Scientist: The target is a bacterial Pleckstrin homology domain-containing protein from Bacillales, possibly one domain of it: MNLIASQPYYQVQREVSEGQQKRSVSDRRIDLYHDRITTHRREFLLTHVFDISYRRIGGGIGLLYLHTSIGVFSYTVNTDPKPFIALFKSMPTDSGRQGEGSS

The binder is a nanobody with this starting sequence: EVQLVESGGGLVQPGGSLRLSCAASGFTISSKIMAWYRQAPGKGRELVAGIDTGGYPGYADSVKGRFTISRDNAKNTLYLQMNSLRPEDTAVYYCAAIDEGRTPGRRTYHWGQGTLVTVSS

Predicted complex (target, then binder):
Amino acid sequence: MNLIASQPYYQVQREVSEGQQKRSVSDRRIDLYHDRITTHRREFLLTHVFDISYRRIGGGIGLLYLHTSIGVFSYTVNTDPKPFIALFKSMPTDSGRQGEGSS
Amino acid sequence: EVQLVESGGGLVQPGGSLRLSCAASGFTISSKIMAWYRQAPGKGRELVAGIDTGGYPGYADSVKGRFTISRDNAKNTLYLQMNSLRPEDTAVYYCAAIDEGRTPGRRTYHWGQGTLVTVSS
């Protein structure tokens, strides 16, 4: 098991039952591994994630952004993501599993 | 020249505590992202905790609530307070200093030589 840490996020989903629209909230996680980041529907090689940023939007809610080689992905969070971001920034980018010196 | 020297490792019983130190020279400790890694026998190095330049700490789930990373800018020293130690925490612990390299978007990092922590019943 290579899981280092998780950042909870949530999604609002719409469901239709018997002609009525209902909302539900799904609890999801962004999971950090030594070589990748995974979300509910996506997997990113760590070397393809250039940055993780965060913007508070109010009411204890914020947006976490994954800046990746295939685009920017946003996730709604209601917990402070700064510890998760600090861990990500502590991970090697180009010298991954070598653990030595500069590139 | 960036140099990192770890100390404070040793033999401790399960449930015990140790405080690791990492003396930095050649740079101001708050100017770089600092981290602790560990390597158990037969395994790769794994991230334990990091602290960014703004002083925000983060912890791997395996140590959260038991370990505390901190720094003392006046002494130019990084610390890892380890409480409630378990046998699975046995490893060589390494201090790392991380900055943006000369190429934008690249990080370079520097390692200390490590300090051995053994947790044995």

Where do they meet?

Colleague: Every structure and outcome here is a computed prediction, and none comes from an assay. Numbering runs sequentially along each chain, without an antibody scheme.

The site centres on the target's helix from Lys82 to Ser90 and the loop after it. Binder Ile33 rests against target Lys89 and Ser90, and binder Tyr56 against target Lys82. From CDR3, Arg107 engages target Lys89 and Thr93, while Tyr109 meets target Pro92. In the binder's framework, Tyr37 hydrogen-bonds to the backbone of target Ser90, Leu47 covers target Leu87, Ser90 and Met91, and Trp111 touches target Gly99. Binder Asp61 lies along a target strand at Ile4 and Ala5.

Scientist: What does p.Arg107His do in the binder's CDR3?

Colleague: It is predicted to be very harmful compared with the start. Arginine hydrogen-bonds to the backbone of target Lys89 and lies against Lys89 and Thr93, while its own backbone bonds to Thr93. With histidine, no reliable binding arrangement emerges. The shorter ring probably cannot match arginine's reach.

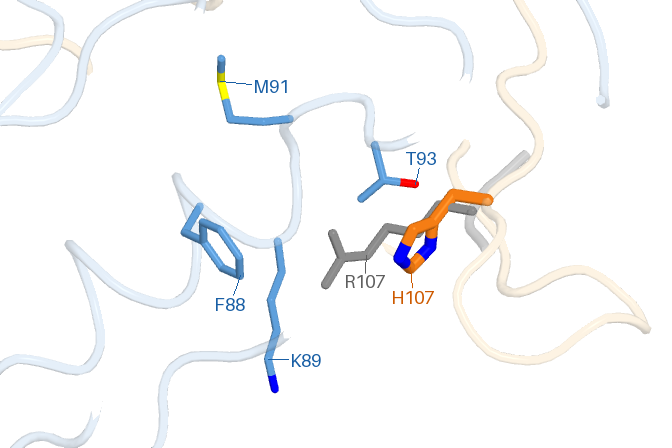
Binder p.Arg107His is overlaid on the earlier design's pose, with the old side chain gray, the new one orange, and target Phe88, Lys89, Met91 and Thr93 blue. Throughout, dashed lines are the polar contacts of just the one model drawn; a bond that most other predictions lack is treated as absent in the text.

Scientist: And p.Arg107Gln at the same position?

Colleague: That is predicted to be harmful, though less severely. The binder's placement is again uncertain. Glutamine can donate hydrogen bonds, but it lacks the length and positive charge that may suit arginine to the target's backbone oxygens.

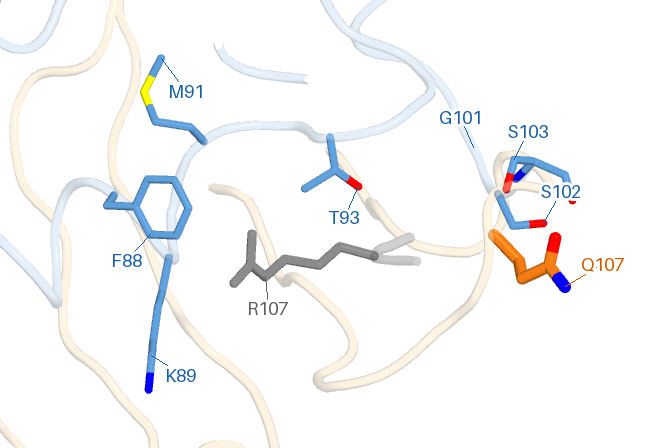
Binder p.Arg107Gln is superimposed on the earlier pose, near target Phe88, Lys89, Met91 and Thr93.

Scientist: How about p.Tyr59Lys in CDR2?

Colleague: This replacement is predicted to be harmless, about level with the start, and is not kept. Tyrosine only grazes target Ala5 and Leu87, and lysine just brushes Leu87, so the ring seems to contribute little.

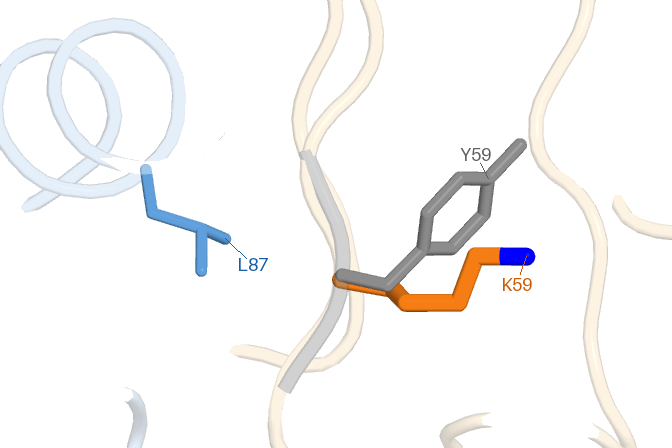
Binder p.Tyr59Lys is shown beside target Leu87.

Scientist: What happens with p.Glu100Leu in the binder's CDR3?

Colleague: The prediction is that it is very harmful. The glutamate has no lasting contact with the target, yet the leucine variant cannot be placed with confidence. The contacts do not explain this, although an effect on the shape of CDR3 is possible.

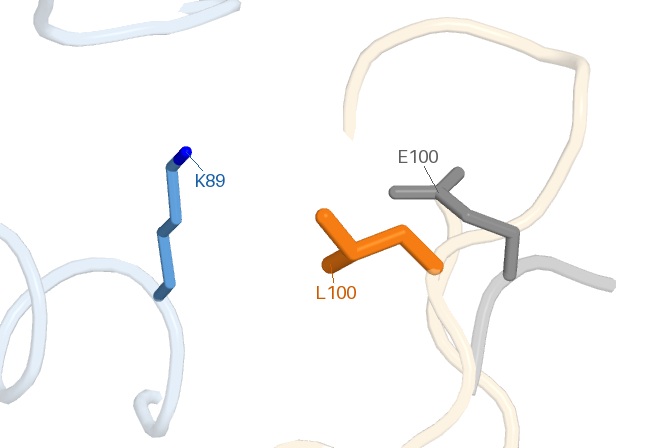
Binder p.Glu100Leu appears with target Lys89.

Scientist: What about p.Gly58Tyr in CDR2?

Colleague: It is predicted to be strongly harmful. Glycine skims Pro83, Ala86 and Leu87 on the target helix, whereas tyrosine leaves the complex poorly defined. Having no side chain may be what lets this part of the binder approach so closely.

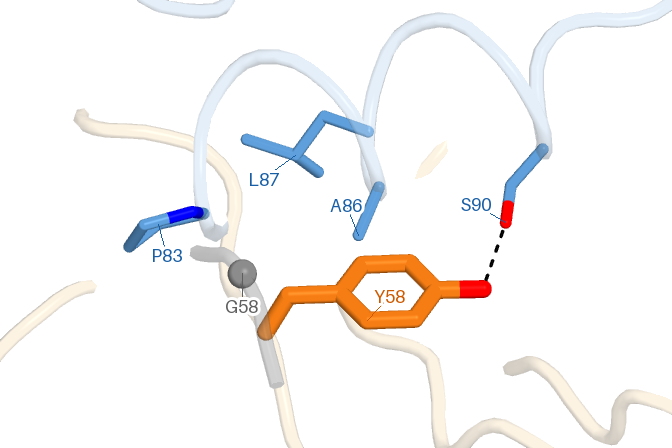
Binder p.Gly58Tyr is drawn with target Pro83, Ala86, Leu87 and Ser90.

Scientist: Back in CDR3, how does p.Arg107Gly fare?

Colleague: Glycine there is predicted to be very harmful, and the variant has no dependable pose. It removes the whole side chain that meets target Lys89 and Thr93, and it may also make the binder loop floppier.

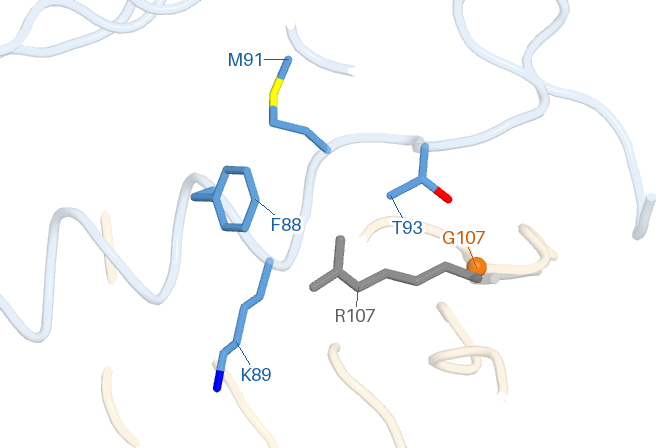
Binder p.Arg107Gly is laid over the earlier pose, with target Phe88, Lys89, Met91 and Thr93.

Scientist: And p.Tyr56Arg in CDR2?

Colleague: This variant is predicted to be very harmful. Tyrosine leans on target Lys82, but with arginine no settled interface appears. A plausible reason is repulsion between the two positively charged side chains.

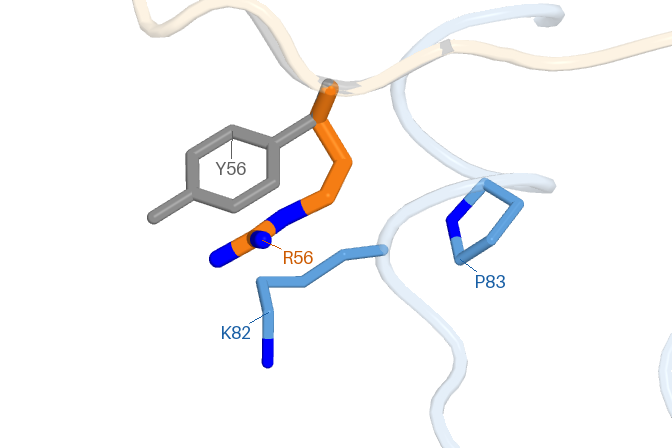
Binder p.Tyr56Arg is shown near target Lys82 and Pro83.

Scientist: What does p.Arg107Glu do in CDR3?

Colleague: Reversing the charge is predicted to be severely harmful, and the binding geometry becomes uncertain. Glutamate's charged side chain cannot donate the hydrogen bond that arginine gives to the backbone of target Lys89, and it would probably sit poorly beside carbonyl oxygens.

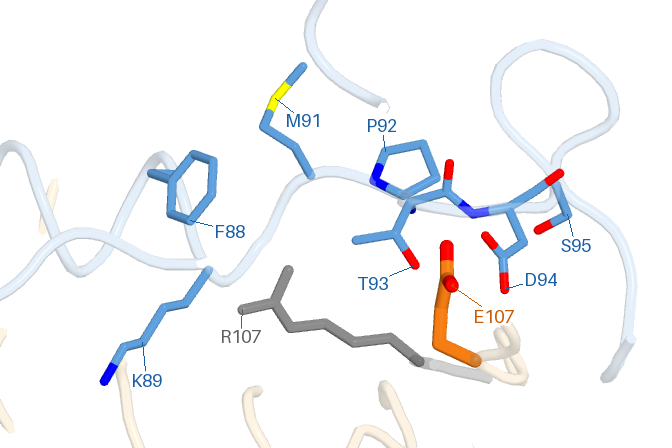
Binder p.Arg107Glu is overlaid on the earlier pose, among target Phe88, Lys89, Met91, Thr93 and Asp94.

Scientist: In CDR1, what comes of p.Ile33Trp?

Colleague: It is predicted to be very harmful. Isoleucine fits against target Lys89 and Ser90, while tryptophan yields no trustworthy pose. Its large double ring may need more room than the helix leaves.

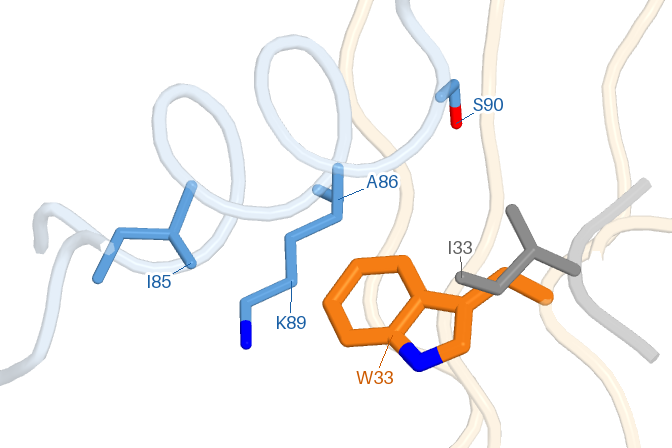
Binder p.Ile33Trp appears with target Ile85, Ala86, Lys89 and Ser90.

Scientist: And p.Ile33Glu?

Colleague: That too is predicted to be very harmful. Target Lys89 might look like a salt-bridge partner, but the isoleucine contacts give way to an ill-defined complex. Glutamate may be too long, or its charge too costly to bury.

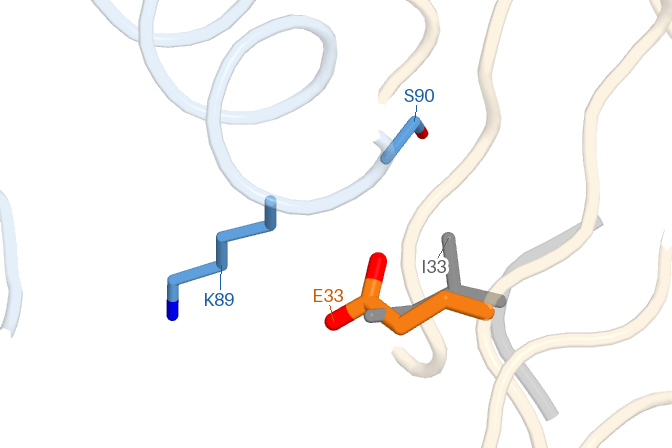
Binder p.Ile33Glu is drawn beside target Lys89 and Ser90.

Scientist: How does p.Gly58Phe do in CDR2?

Colleague: It is predicted to be highly harmful, so the start remains the best design so far. Where glycine lightly meets the target helix, phenylalanine gives no convincing fit. Since it behaves like tyrosine, bulk is a likelier problem than tyrosine's hydroxyl.

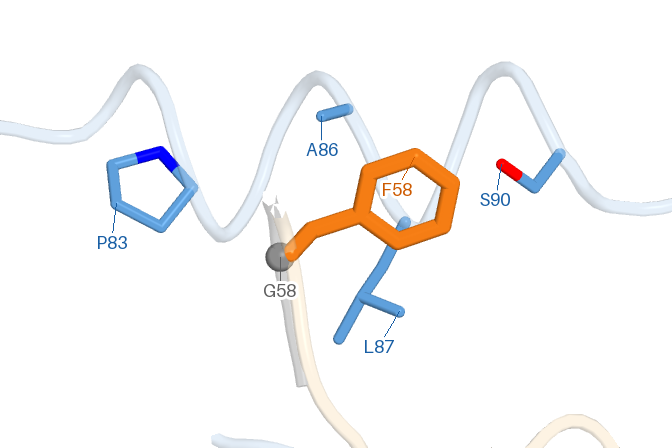
Binder p.Gly58Phe is superimposed on the earlier pose, with target Pro83, Ala86, Leu87 and Ser90.

Scientist: What about p.Tyr109His in CDR3?

Colleague: This replacement is predicted to be helpful, and the variant becomes the best design so far. Tyrosine rests on target Pro92. Histidine keeps that contact, adds one with target Met91 and hydrogen-bonds to the backbone of target Ser90. Nearby, the backbone of binder Gly105 gains a hydrogen bond to target Thr93, and binder Arg107 gains bonds to the backbone of target Phe88 and Met91. The smaller ring, with its polar nitrogens, may let CDR3 settle closer.

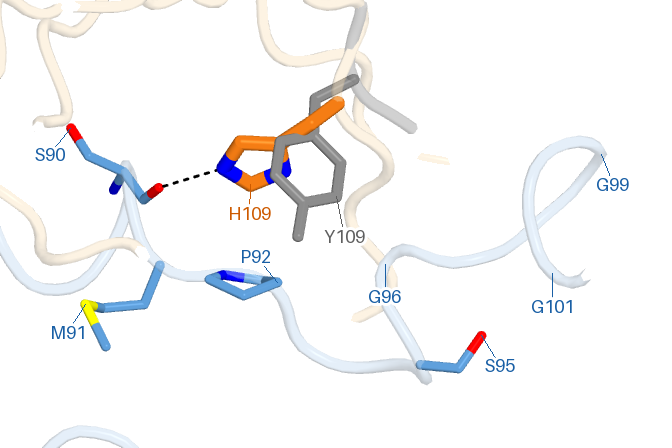
Binder p.Tyr109His is shown with target residues including Ser90, Met91 and Pro92.

Scientist: With His109 in place, what does p.Tyr56Asn do in CDR2?

Colleague: Asparagine is predicted to be helpful and is carried forward. It sits against target Lys82 as tyrosine does, while binder Asp61 loses touch with target Ala5, so the contacts do not account for the gain. A compact, neutral amide may suit the lysine's surroundings better than a large ring or a positive charge.

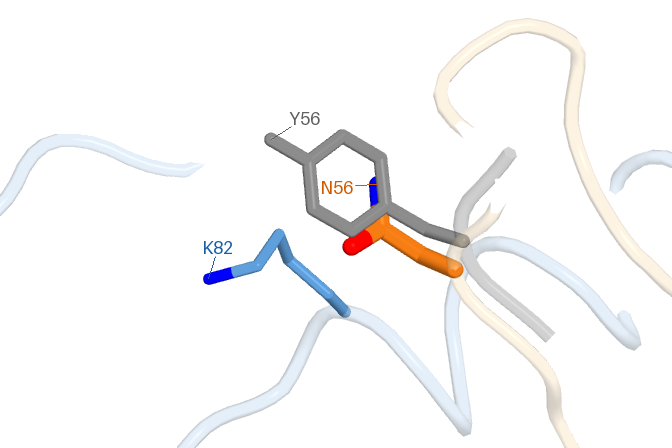
Binder p.Tyr56Asn appears next to target Lys82.

Scientist: How does p.Arg107His fare alongside Asn56 and His109?

Colleague: Against the best design so far, it is predicted to be harmful. Histidine touches target Lys89 and Thr93, and its backbone still bonds to Thr93. However, arginine's hydrogen bonds to the backbone of target Phe88, Lys89 and Met91 disappear, as does its packing against Phe88. Binder His109 also loses target Met91, though binder Asp61 regains target Ala5. This suggests that arginine's long, hydrogen-donating side chain anchors the end of the helix, where carbonyl oxygens are typically exposed. Arg107 stays.

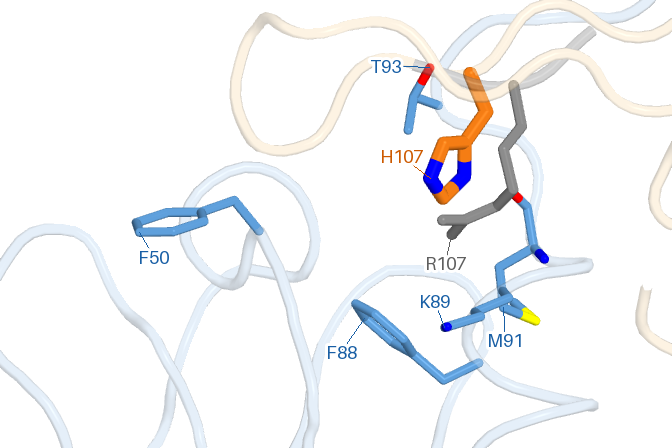
Binder p.Arg107His is drawn with target Phe50, Phe88, Lys89, Met91 and Thr93.

Scientist: And p.Gly58Ser in CDR2?

Colleague: Even serine is predicted to be very harmful. Glycine's glancing contact with target Pro83, Ala86 and Leu87 gives way to an uncertain pose. There may be no room for a small side chain, or the binder may need a backbone shape that glycine adopts most easily.

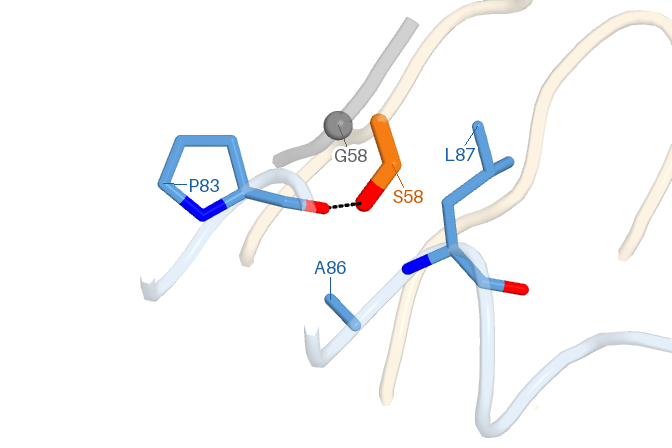
Binder p.Gly58Ser is shown with target Pro83, Ala86 and Leu87.

Scientist: What happens with p.Ile33Thr in CDR1?

Colleague: It is predicted to be helpful, and joins Asn56 and His109 in the best design so far. In the preceding design, isoleucine lies against target Lys89, while threonine meets both Lys89 and Ser90. Binder Arg106 gains a salt bridge to target Asp94, and binder Arg107 a backbone-to-backbone hydrogen bond with target Thr93, although binder Asp61 stops packing against target Ile4. Threonine is branched like isoleucine but smaller and polar, which may suit this snug, partly polar spot.

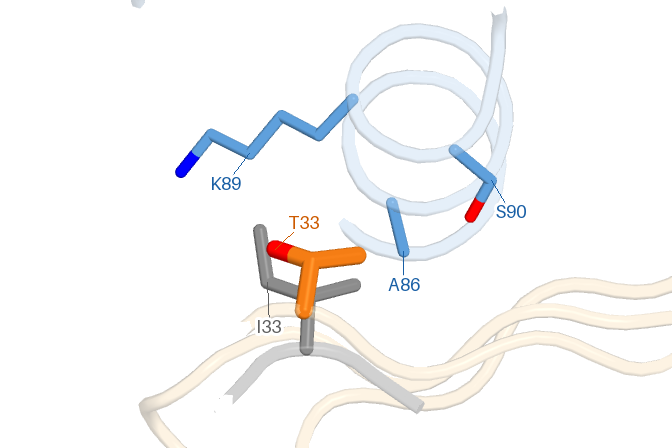
Binder p.Ile33Thr appears with target Ala86, Lys89 and Ser90.

Scientist: From there, what does p.Thr33Phe do?

Colleague: The replacement is predicted to be very harmful, so threonine stays. Phenylalanine still touches target Lys89 but loses Ser90. The salt bridge from binder Arg106 to target Asp94 also goes, while binder Arg107 picks up packing against target Thr93. As with tryptophan, a bulky ring probably disturbs how the binder sits on the helix.

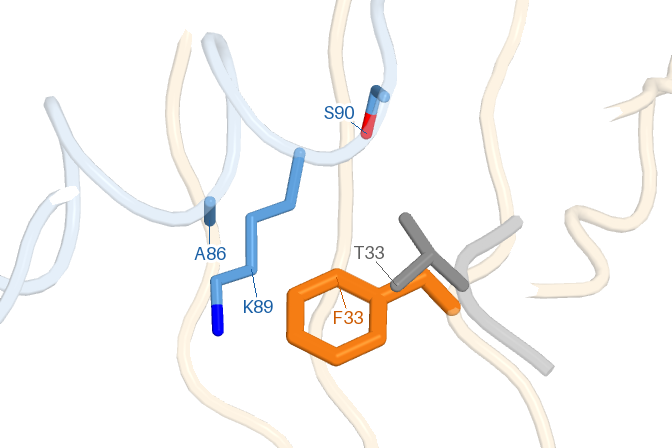
Binder p.Thr33Phe is drawn beside target Ala86, Lys89 and Ser90.

Scientist: What about p.Gly58Tyr in this design's CDR2?

Colleague: Once more it is predicted to be very harmful. Glycine skims the same target helix residues, and tyrosine again leaves the binder without a reliable placement. The replacements elsewhere apparently do not relax the need for glycine.

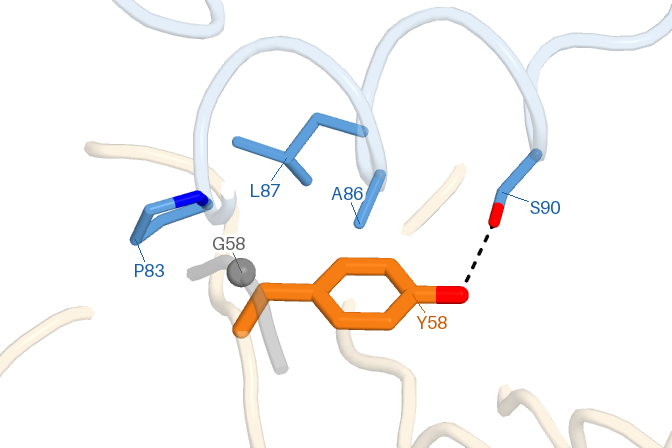
Binder p.Gly58Tyr is shown near target Pro83, Ala86, Leu87 and Ser90.

Scientist: And next door, p.Pro57Gln?

Colleague: That is predicted to be harmless, with about no change, and is not adopted. Proline and glutamine both make only faint contact with target Pro83 and Ala86. Binder Asp52 gains contact with target Ala86 and a salt bridge to target Lys89, so added contacts need not improve predicted binding.

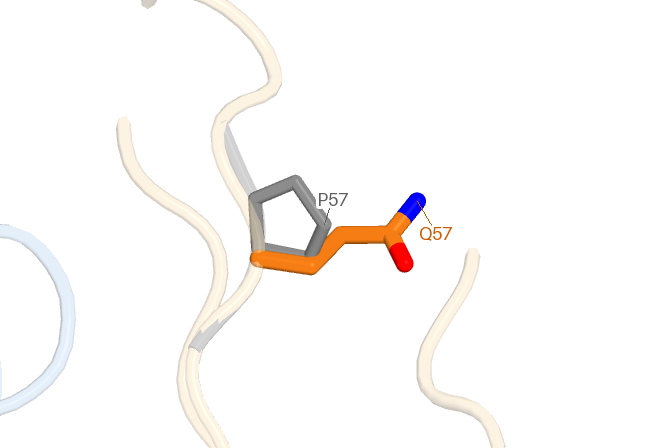
Binder p.Pro57Gln is shown with no target residue close enough to be drawn.

Scientist: Which design is best overall?

Colleague: The one combining p.Ile33Thr, p.Tyr56Asn and p.Tyr109His. It is predicted to be far better than the start, with a confidently modelled interface. Its sequence is: EVQLVESGGGLVQPGGSLRLSCAASGFTISSKTMAWYRQAPGKGRELVAGIDTGGNPGYADSVKGRFTISRDNAKNTLYLQMNSLRPEDTAVYYCAAIDEGRTPGRRTHHWGQGTLVTVSS

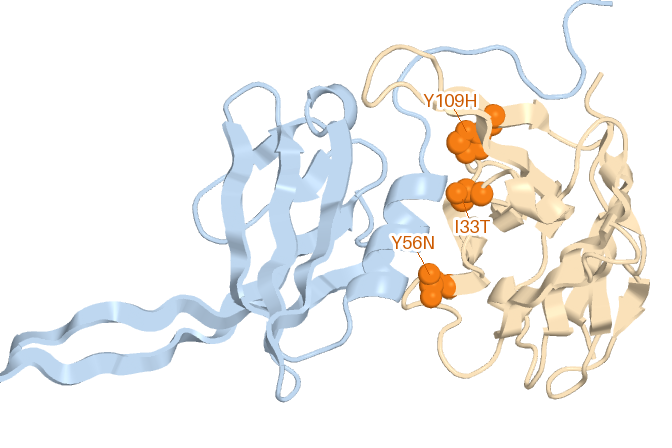
The whole final complex has the target in pale blue and the binder in pale orange, with side chains that differ from the start as orange spheres.

Scientist: So what does this target want from a binder?

Colleague: The predictions favor hydrogen bonds to the target backbone where the helix runs into the loop. On the binder, that means arginine at 107 reaching target Phe88, Lys89 and Met91, with histidine at 109 and tyrosine at 37 bonding to target Ser90. Along the helix, they favor compact, neutral, polar side chains: threonine at 33 against target Lys89 and Ser90, and asparagine at 56 beside target Lys82.

In support, binder Leu47 supplies hydrophobic packing around target Leu87 and Met91, and binder Ile98 meets target Ser90. Binder Arg106 pairs with target Asp94, while the backbones of binder Gly105 and Asp61 bond to target Thr93 and Ile4 respectively.

The predictions also favor keeping the binder's Gly58 and Glu100, despite their slight or absent contacts, whereas positions 57 and 59 tolerate the replacements tried. They argue against adding a side chain at 58, placing an aromatic ring or glutamate at 33, putting arginine at 56, or giving up arginine at 107.